User: Here is the target, an OmpA-like domain-containing protein from Romboutsia: MGKIINQSIASDSYIRIEGHTDSVPMKGYFYKSNWDLSVMRASNVAQILINQAGIKGDKVSATGYGEFRPKADNSTDKGKSLNRRVDILIMNSKFNEVENNKK

And here is the starting minibinder, 93 residues long: MYISIKKLTGKYDEYGPVDQEVYISDDELSITAYFYKKGDKLLVYVEAFPNNYDYDNPDAIAPYFEMVLDGYDKNDSPEEIAREIFELFKLFV

Structure prediction before any mutation:
């Protein structure tokens, strides 16, 4: 499963995981804010990729953006449903060289 | 499991002309993978969503996912790529 994904993208590629929410304020017992929810969404995907899909942990980064990077119109139910999401970006080896040198 | 393959010419989006589209779904998950030729490589854009997302389950991750992958060889099979991506997303539902 994860082996084929690793073979189909360059084995030195990095995976960036970005969590997002719609604009509805998060209140309640699960999360204190849309920021927290967005980060936890990204973290959950990262953990599954590492623990279940065989992705190496040093190849993964996870970031939340809260409600502040919408892809669709938050004033509509359809737009909000598209904004409640996780984006997964597989970066090629040229971008991976830049990421490695940021240390 | 349902699979539909559509070869598109002339259709464009932010990644350029769409070469091929693969849709895969079962009772739990639906994905659409769009394939774009970039020289000797393929770029793949994927949209995925659980068909029965439970908004009351705190362990449910998200009702929608996108994925962008580059680096596939132009001769790689879009259907095989899409099937493996589908199985990967099954982990998230």
């Amino acid at each position: 499963m994860g082996k084929i994904i690793n073979q189909s993208i360059a084995s030195d590629s990095y995976i960036r995981i970005e969590g997002h929410t719609d604009s509805v304020p998060m209140k309640g017992y699960f999360y204190k804010s849309n920021w927290d929810l967005s980060v936890m969404r990204a973290s959950n995907v990262a953990q599954i990729l590492i623990n279940q899909a065989g992705i190496k942990g040093d190849k993964v980064s996870a970031t939340g953006y809260g409600e502040f990077r919408p892809k669709a119109d938050n004033s509509t139910d359809k737009g909000k449903s598209l904004n409640r999401r996780v984006d997964i970006l597989i970066m090629n080896s040229k971008f991976n060289e830049v990421e490695n040198n940021k240390k | 499991m349902y699979i539909s393959i559509k070869k598109l010419t002339g259709k464009y989006d932010e990644y350029g002309p769409v070469d091929q589209e693969v849709y895969i779904s079962d009772d739990e998950l639906s994905i659409t993978a769009y394939f774009y030729k970039k020289g000797d490589k393929l770029l793949v854009y994927v949209e995925a969503f659980p068909n029965n997302y439970d908004y009351d389950n705190p362990d449910a991750i998200a009702p929608y996912f996108e994925m962008v992958l580059d680096g596939y060889d132009k001769n790689d099979s879009p259907e095989e790529i899409a099937r493996e991506i589908f199985e990967l997303f099954k982990l998230f539902v």

Where do they meet?

Advisor: The binder's fifth strand, Y64 to L69, runs alongside a target strand, making backbone hydrogen bonds with target V86, I88 and I90. The binder's helix rests against target I4, I5, V45, I48 and L49, while its loops reach target S8, R41, N44 and R84. All structures and changes in binding here are computed predictions, with no measurement to confirm them.

User: The first step is E66P/F92S. Strand residue E66 bonds to the backbone of target V86 and I88 and forms a salt bridge with target K71. Helix residue F92 lies against target V45, I48 and L49. Should I expect binding to stay intact, or change?

Advisor: Expect a large change for the worse, with no reliable bound structure predicted. Proline lacks the backbone NH used in strand pairing, and serine cannot cover a hydrophobic patch, so either could be responsible. The starting design stays.

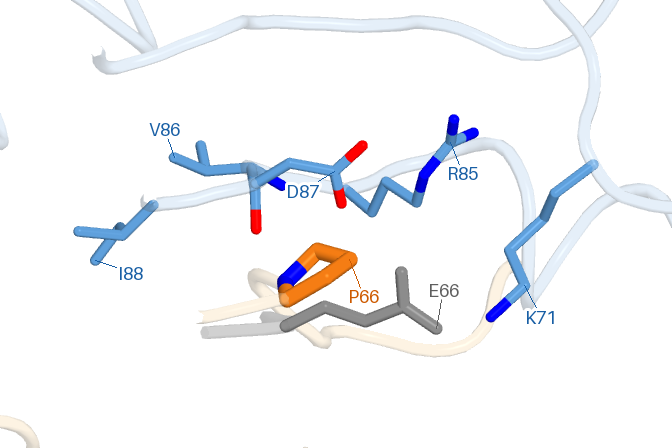
E66P laid onto the earlier pose near target K71 and R85 to I88, with the old side chain gray, the new one orange and target residues blue. In every panel, a dashed line is a polar contact in that particular model; the text counts only contacts that most of the models share.

User: Loop residue Y55 rests on target R84 and hydrogen-bonds to it. How does Y55H look for binding?

Advisor: Promising: predicted binding improves, and this becomes the best design so far. H55 only grazes target R84, while binder D70 gains a backbone hydrogen bond to target S8. These contacts offer no clear explanation.

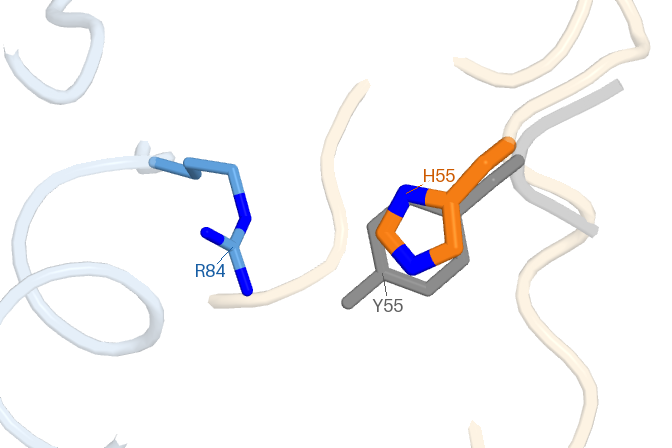
Y55H beside target R84.

User: Strand residue L69 touches target I90, and loop residue G71 has no consistent contact. Explain what L69I/G71V does to binding.

Advisor: It enhances predicted binding, and both mutations carry forward. I69 still touches target I90, and V71 now meets target S8, I90 and M91, though binder D70 loses its bond to target S8. Valine plausibly fills space that glycine leaves empty, but neither mutation is tested alone.

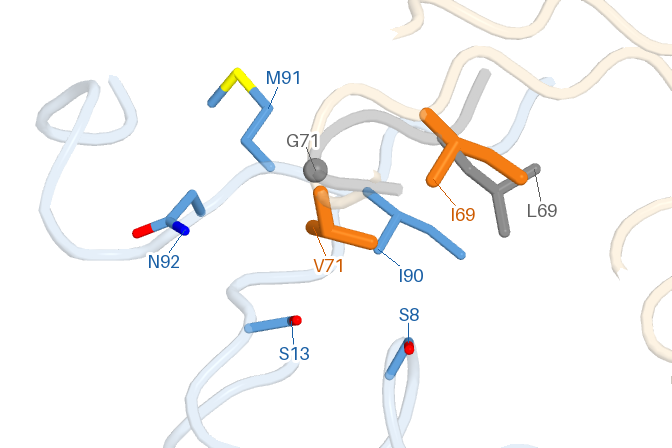
L69I/G71V near target S8, I90 and M91.

User: Helix residue E87 makes no lasting contact with the target. Should I expect E87A to alter binding?

Advisor: Predicted binding stays about the same, so it is not kept. A87 just brushes target M1, suggesting this position is peripheral.

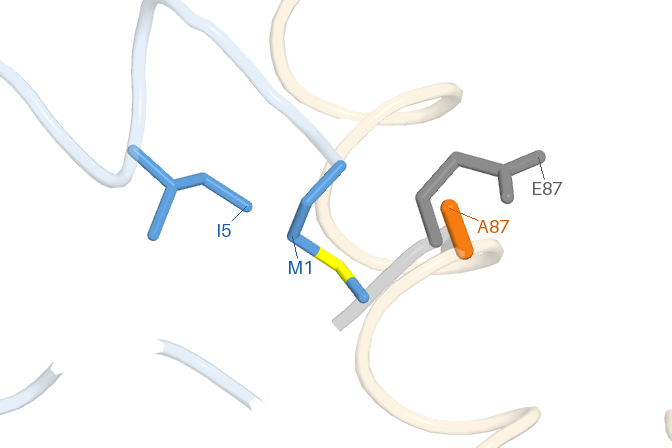
E87A near target M1 and I5.

User: Loop residues H55 and Y72 now lack steady contacts. Strand residue V68 pairs with the backbone of target I88 and I90 and touches target L89. How does H55Y/V68K/Y72F look?

Advisor: Promising: modelled binding improves, making this the best design so far. The restored Y55 hardly reaches target R84, and K68 keeps valine's contacts. F72 settles against target I4, I5 and S8, and binder E84 gains target I5. Dropping tyrosine's hydroxyl may suit those isoleucines, though the gain belongs to the three mutations together.

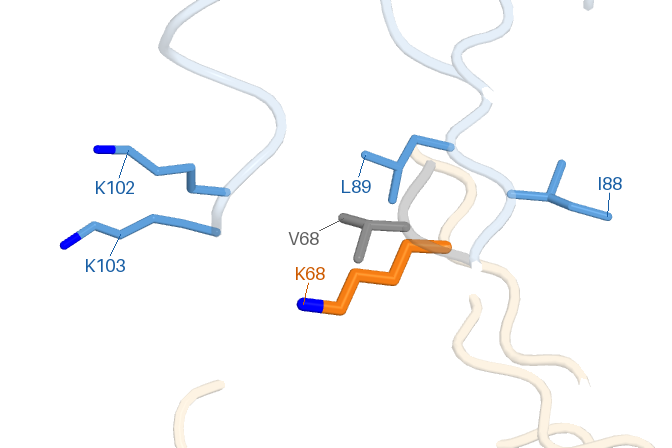
V68K near target I88, L89, K102 and K103.

User: Loop residue Y15 has no regular target contact, K68 pairs with the target strand and touches its L89, and I69 touches target I90. Explain what Y15I/K68L/I69V does.

Advisor: It leaves predicted binding essentially unchanged and is set aside. I15 makes no steady contact, V69 keeps target I90, and L68 keeps the pairing while adding target M91. Position 68 may matter more for its backbone than its side chain.

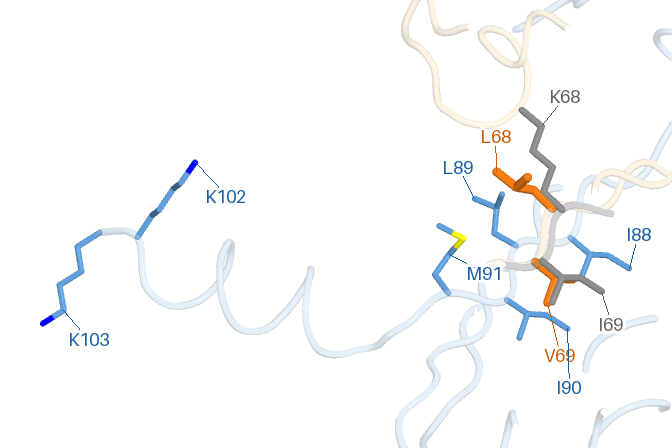
K68L/I69V along target I88 to M91.

User: Strand residue Y64 lies on target L82 and R85 and pairs with target V86. Helix residue E80 touches target I4. Should I expect Y64R/E80D to change binding?

Advisor: It should stay roughly intact, by prediction, and neither mutation is kept. R64 preserves those contacts despite nearing the like charge of target K71, while the shorter D80 only skims target I4. Arginine's long stem may substitute for the ring.

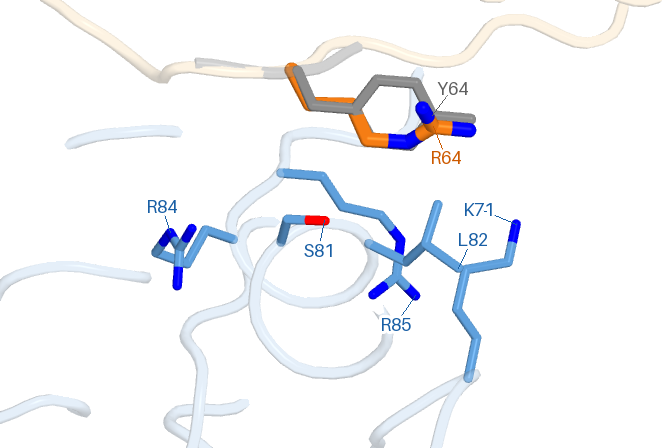
Y64R near target K71, L82 and R85.

User: How does I69V look alone, given that I69 sits on target I90?

Advisor: Unremarkable, with computed binding about unchanged, so isoleucine stays. Valine reaches target I90 too, so the extra carbon seems dispensable.

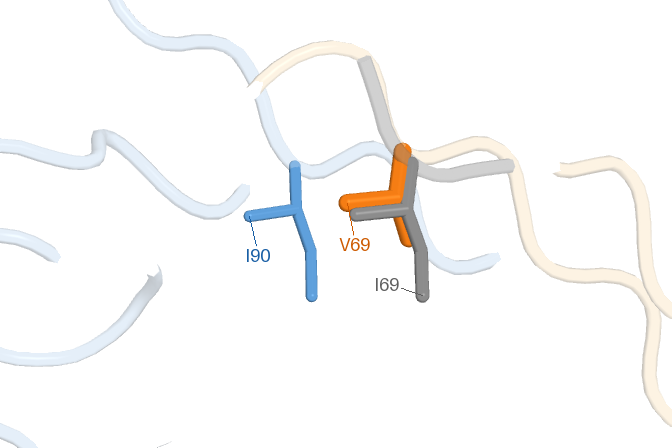
I69V beside target I90.

User: Loop residue P58 touches target F30. Nearby I61 rests on target R41 and N44, with a backbone hydrogen bond to R41. Explain what P58W/I61Y does.

Advisor: It severely impairs predicted binding and is dropped. W58 finds no stable contact, Y61 keeps only the hydrogen bond, and binder A62 loses target R41. Two bulky rings probably fit this loop's space poorly.

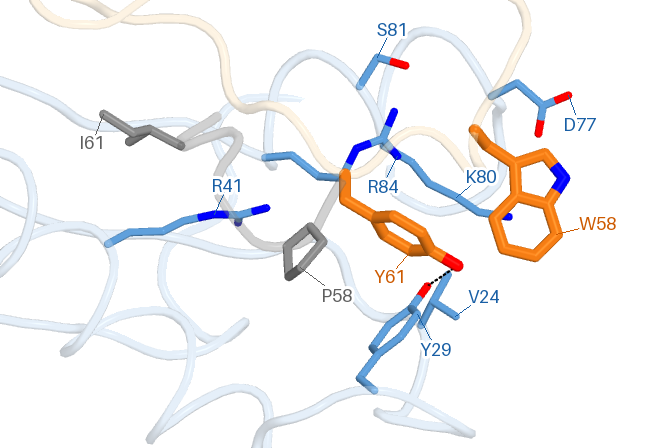
P58W/I61Y near target Y29, R41 and R84, with the old binder laid onto the new pose.

User: On the helix, E80 touches target I4, and F92 covers target V45, I48, L49 and I88. Should I expect E80Q/F92N to preserve binding?

Advisor: No, predicted binding is far worse, with no dependable placement on the target, so it is discarded. As with serine earlier, a small polar residue at 92 likely leaves the hydrophobic patch uncovered, although both cases include another mutation.

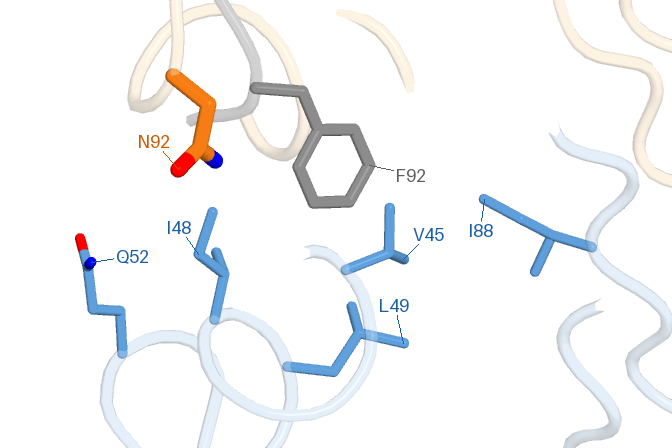
F92N laid onto the earlier pose near target V45, I48, L49 and I88.

User: Loop residue A62 touches target R41 and R85, and strand residue M67 touches target I88 and I90. How does A62D/M67P look?

Advisor: Very poor; predicted binding deteriorates sharply, no trustworthy complex emerges, and the pair is dropped. Proline may distort the pairing strand. Aspartate might seem suited to two arginines, but its own effect cannot be separated here.

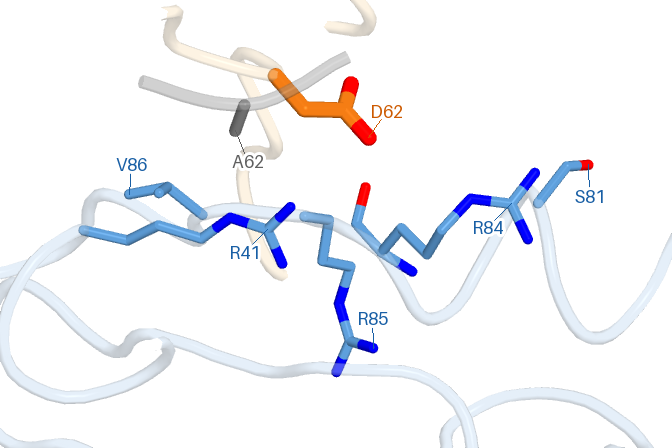
A62D laid onto the earlier pose near target R41, R84 and R85.

User: In the loops, I61 contacts target R41 and N44, and V71 contacts target S8, I90 and M91. Explain what I61Q/V71M does.

Advisor: It greatly impairs modelled binding and is not kept. M71 loses target M91 but adds target I9, S13 and N92. Q61 only grazes target R41, which binder A62 also loses. Loosening that loop may outweigh methionine's wider reach.

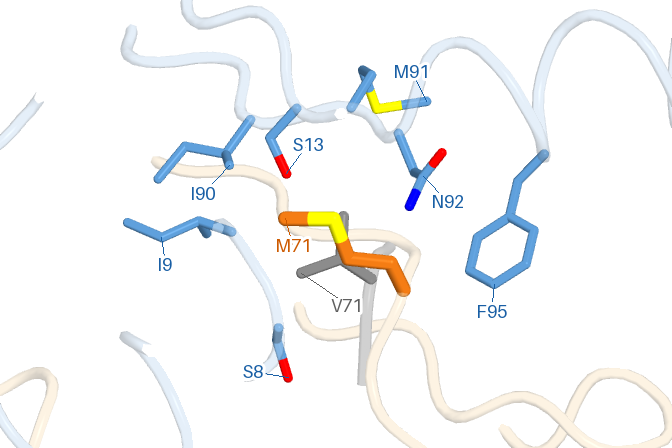
V71M near target S8, I9, S13, I90 and N92.

User: E66 pairs with the target strand and bridges to target K71, V71 meets target S8, I90 and M91, and helix residue F89 touches target I88. Should I expect E66D/V71F/F89W to change binding?

Advisor: Yes, much for the worse in the prediction, which gives no credible bound arrangement. Aspartate is shorter and favors strands less than glutamate, and the larger rings may crowd the interface. The cause is unresolved, and all three are discarded.

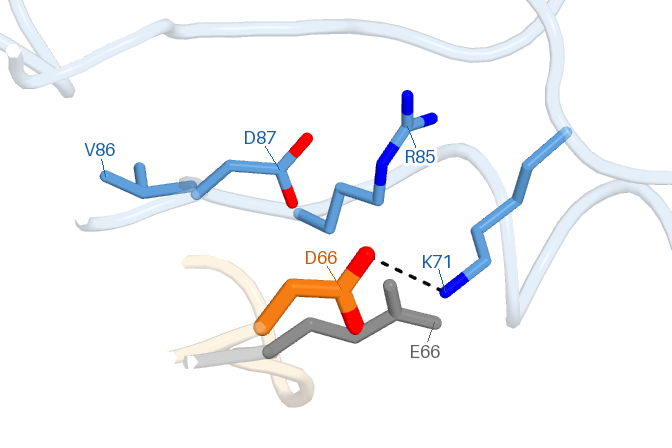
E66D near target K71, V86 and D87.

User: Strand residue F65 touches target V86, beside E66 with its pairing and salt bridge. Loop residue D70 bonds to the backbone of target I90 and N92 and touches target M91. How does F65M/E66Y/D70Y look?

Advisor: Very poor; predicted binding falls steeply, so none carries forward. M65 shifts to target I88, Y66 keeps only its backbone bond to target I88, and Y70 trades its contacts for target F95. Pairing appears to fray at both ends of the strand.

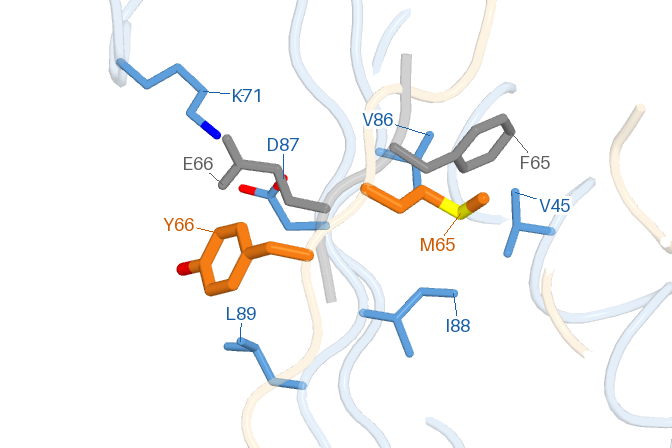
F65M/E66Y near target K71, V86 and I88.

User: Binder F65, I69 and F89 touch target V86, I90 and I88, respectively. Explain what F65R/I69L/F89V does.

Advisor: It strongly impairs predicted binding and is dropped. R65 touches target R85 and pairs with target V86, L69 keeps target I90, and V89 loses contact. Binder P58 and I61 also lose contacts. Removing two aromatic rings probably weakens the hydrophobic interface.

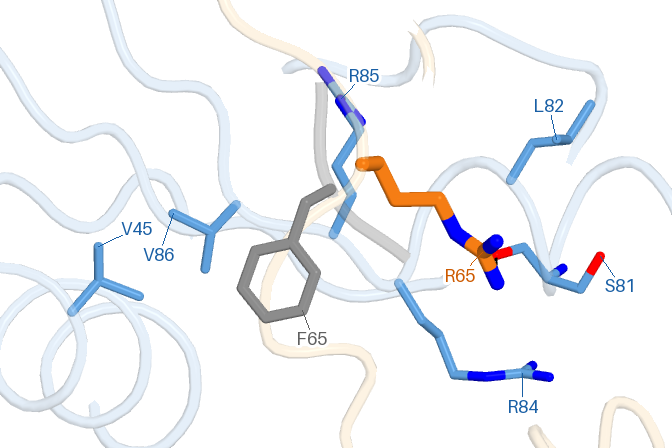
F65R near target R85 and V86.

User: D70 bonds to the backbone of target I90 and N92 and touches target M91. Should I expect D70K to leave binding intact?

Advisor: No, predicted binding becomes far worse, and aspartate stays. K70 hydrogen-bonds to target S8 and touches target I90, but the bonds to the target backbone vanish, as do binder V71's contacts. Aspartate likely anchors this loop, which fits the loss of those bonds with tyrosine too.

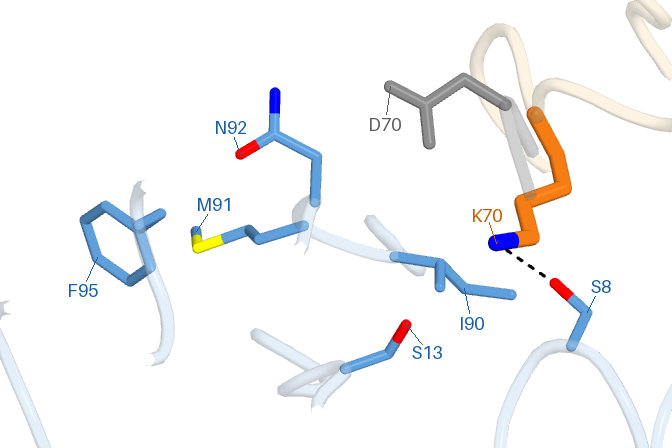
D70K near target S8, I90, M91 and N92.

User: Which design is best overall?

Advisor: The one from step five, carrying V68K/L69I/G71V/Y72F relative to the start, with far better predicted binding and a confidently modelled interface: MYISIKKLTGKYDEYGPVDQEVYISDDELSITAYFYKKGDKLLVYVEAFPNNYDYDNPDAIAPYFEMKIDVFDKNDSPEEIAREIFELFKLFV

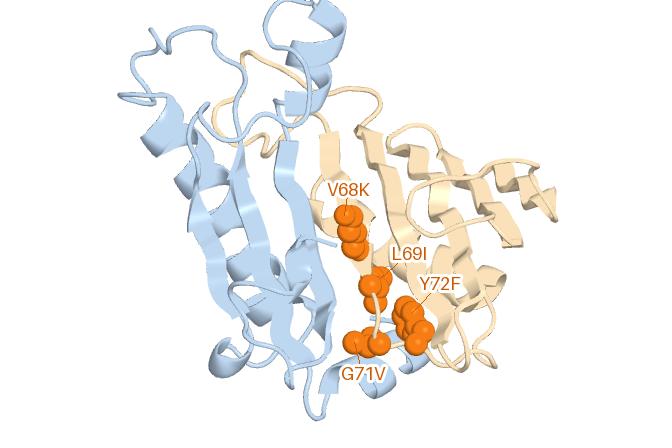
The final complex, with the target pale blue, the binder pale orange and side chains that differ from the start as orange spheres.

User: What does this target want from a binder?

Advisor: The predictions favor a proline-free strand paired with target V86, I88 and I90, with hydrophobic F65 and M67, and E66 reaching target K71. They favor aspartate at binder position 70, the clearest result from a single mutation, followed by compact V71 and aromatic F72 against target I90, M91 and the helix bearing I4, I5 and S8. Binder F89 and F92 cover the hydrophobic surface of target V45, I48, L49 and I88, while P58 and I61 fit against target F30, R41 and N44.

Binder positions 64, 68 and 87 look tolerant, and 69 accepts isoleucine or valine. The predictions argue against lysine at 70, small polar residues at 92, and larger or more polar replacements at 58, 61 and 71, though all but the first rest on combined mutations.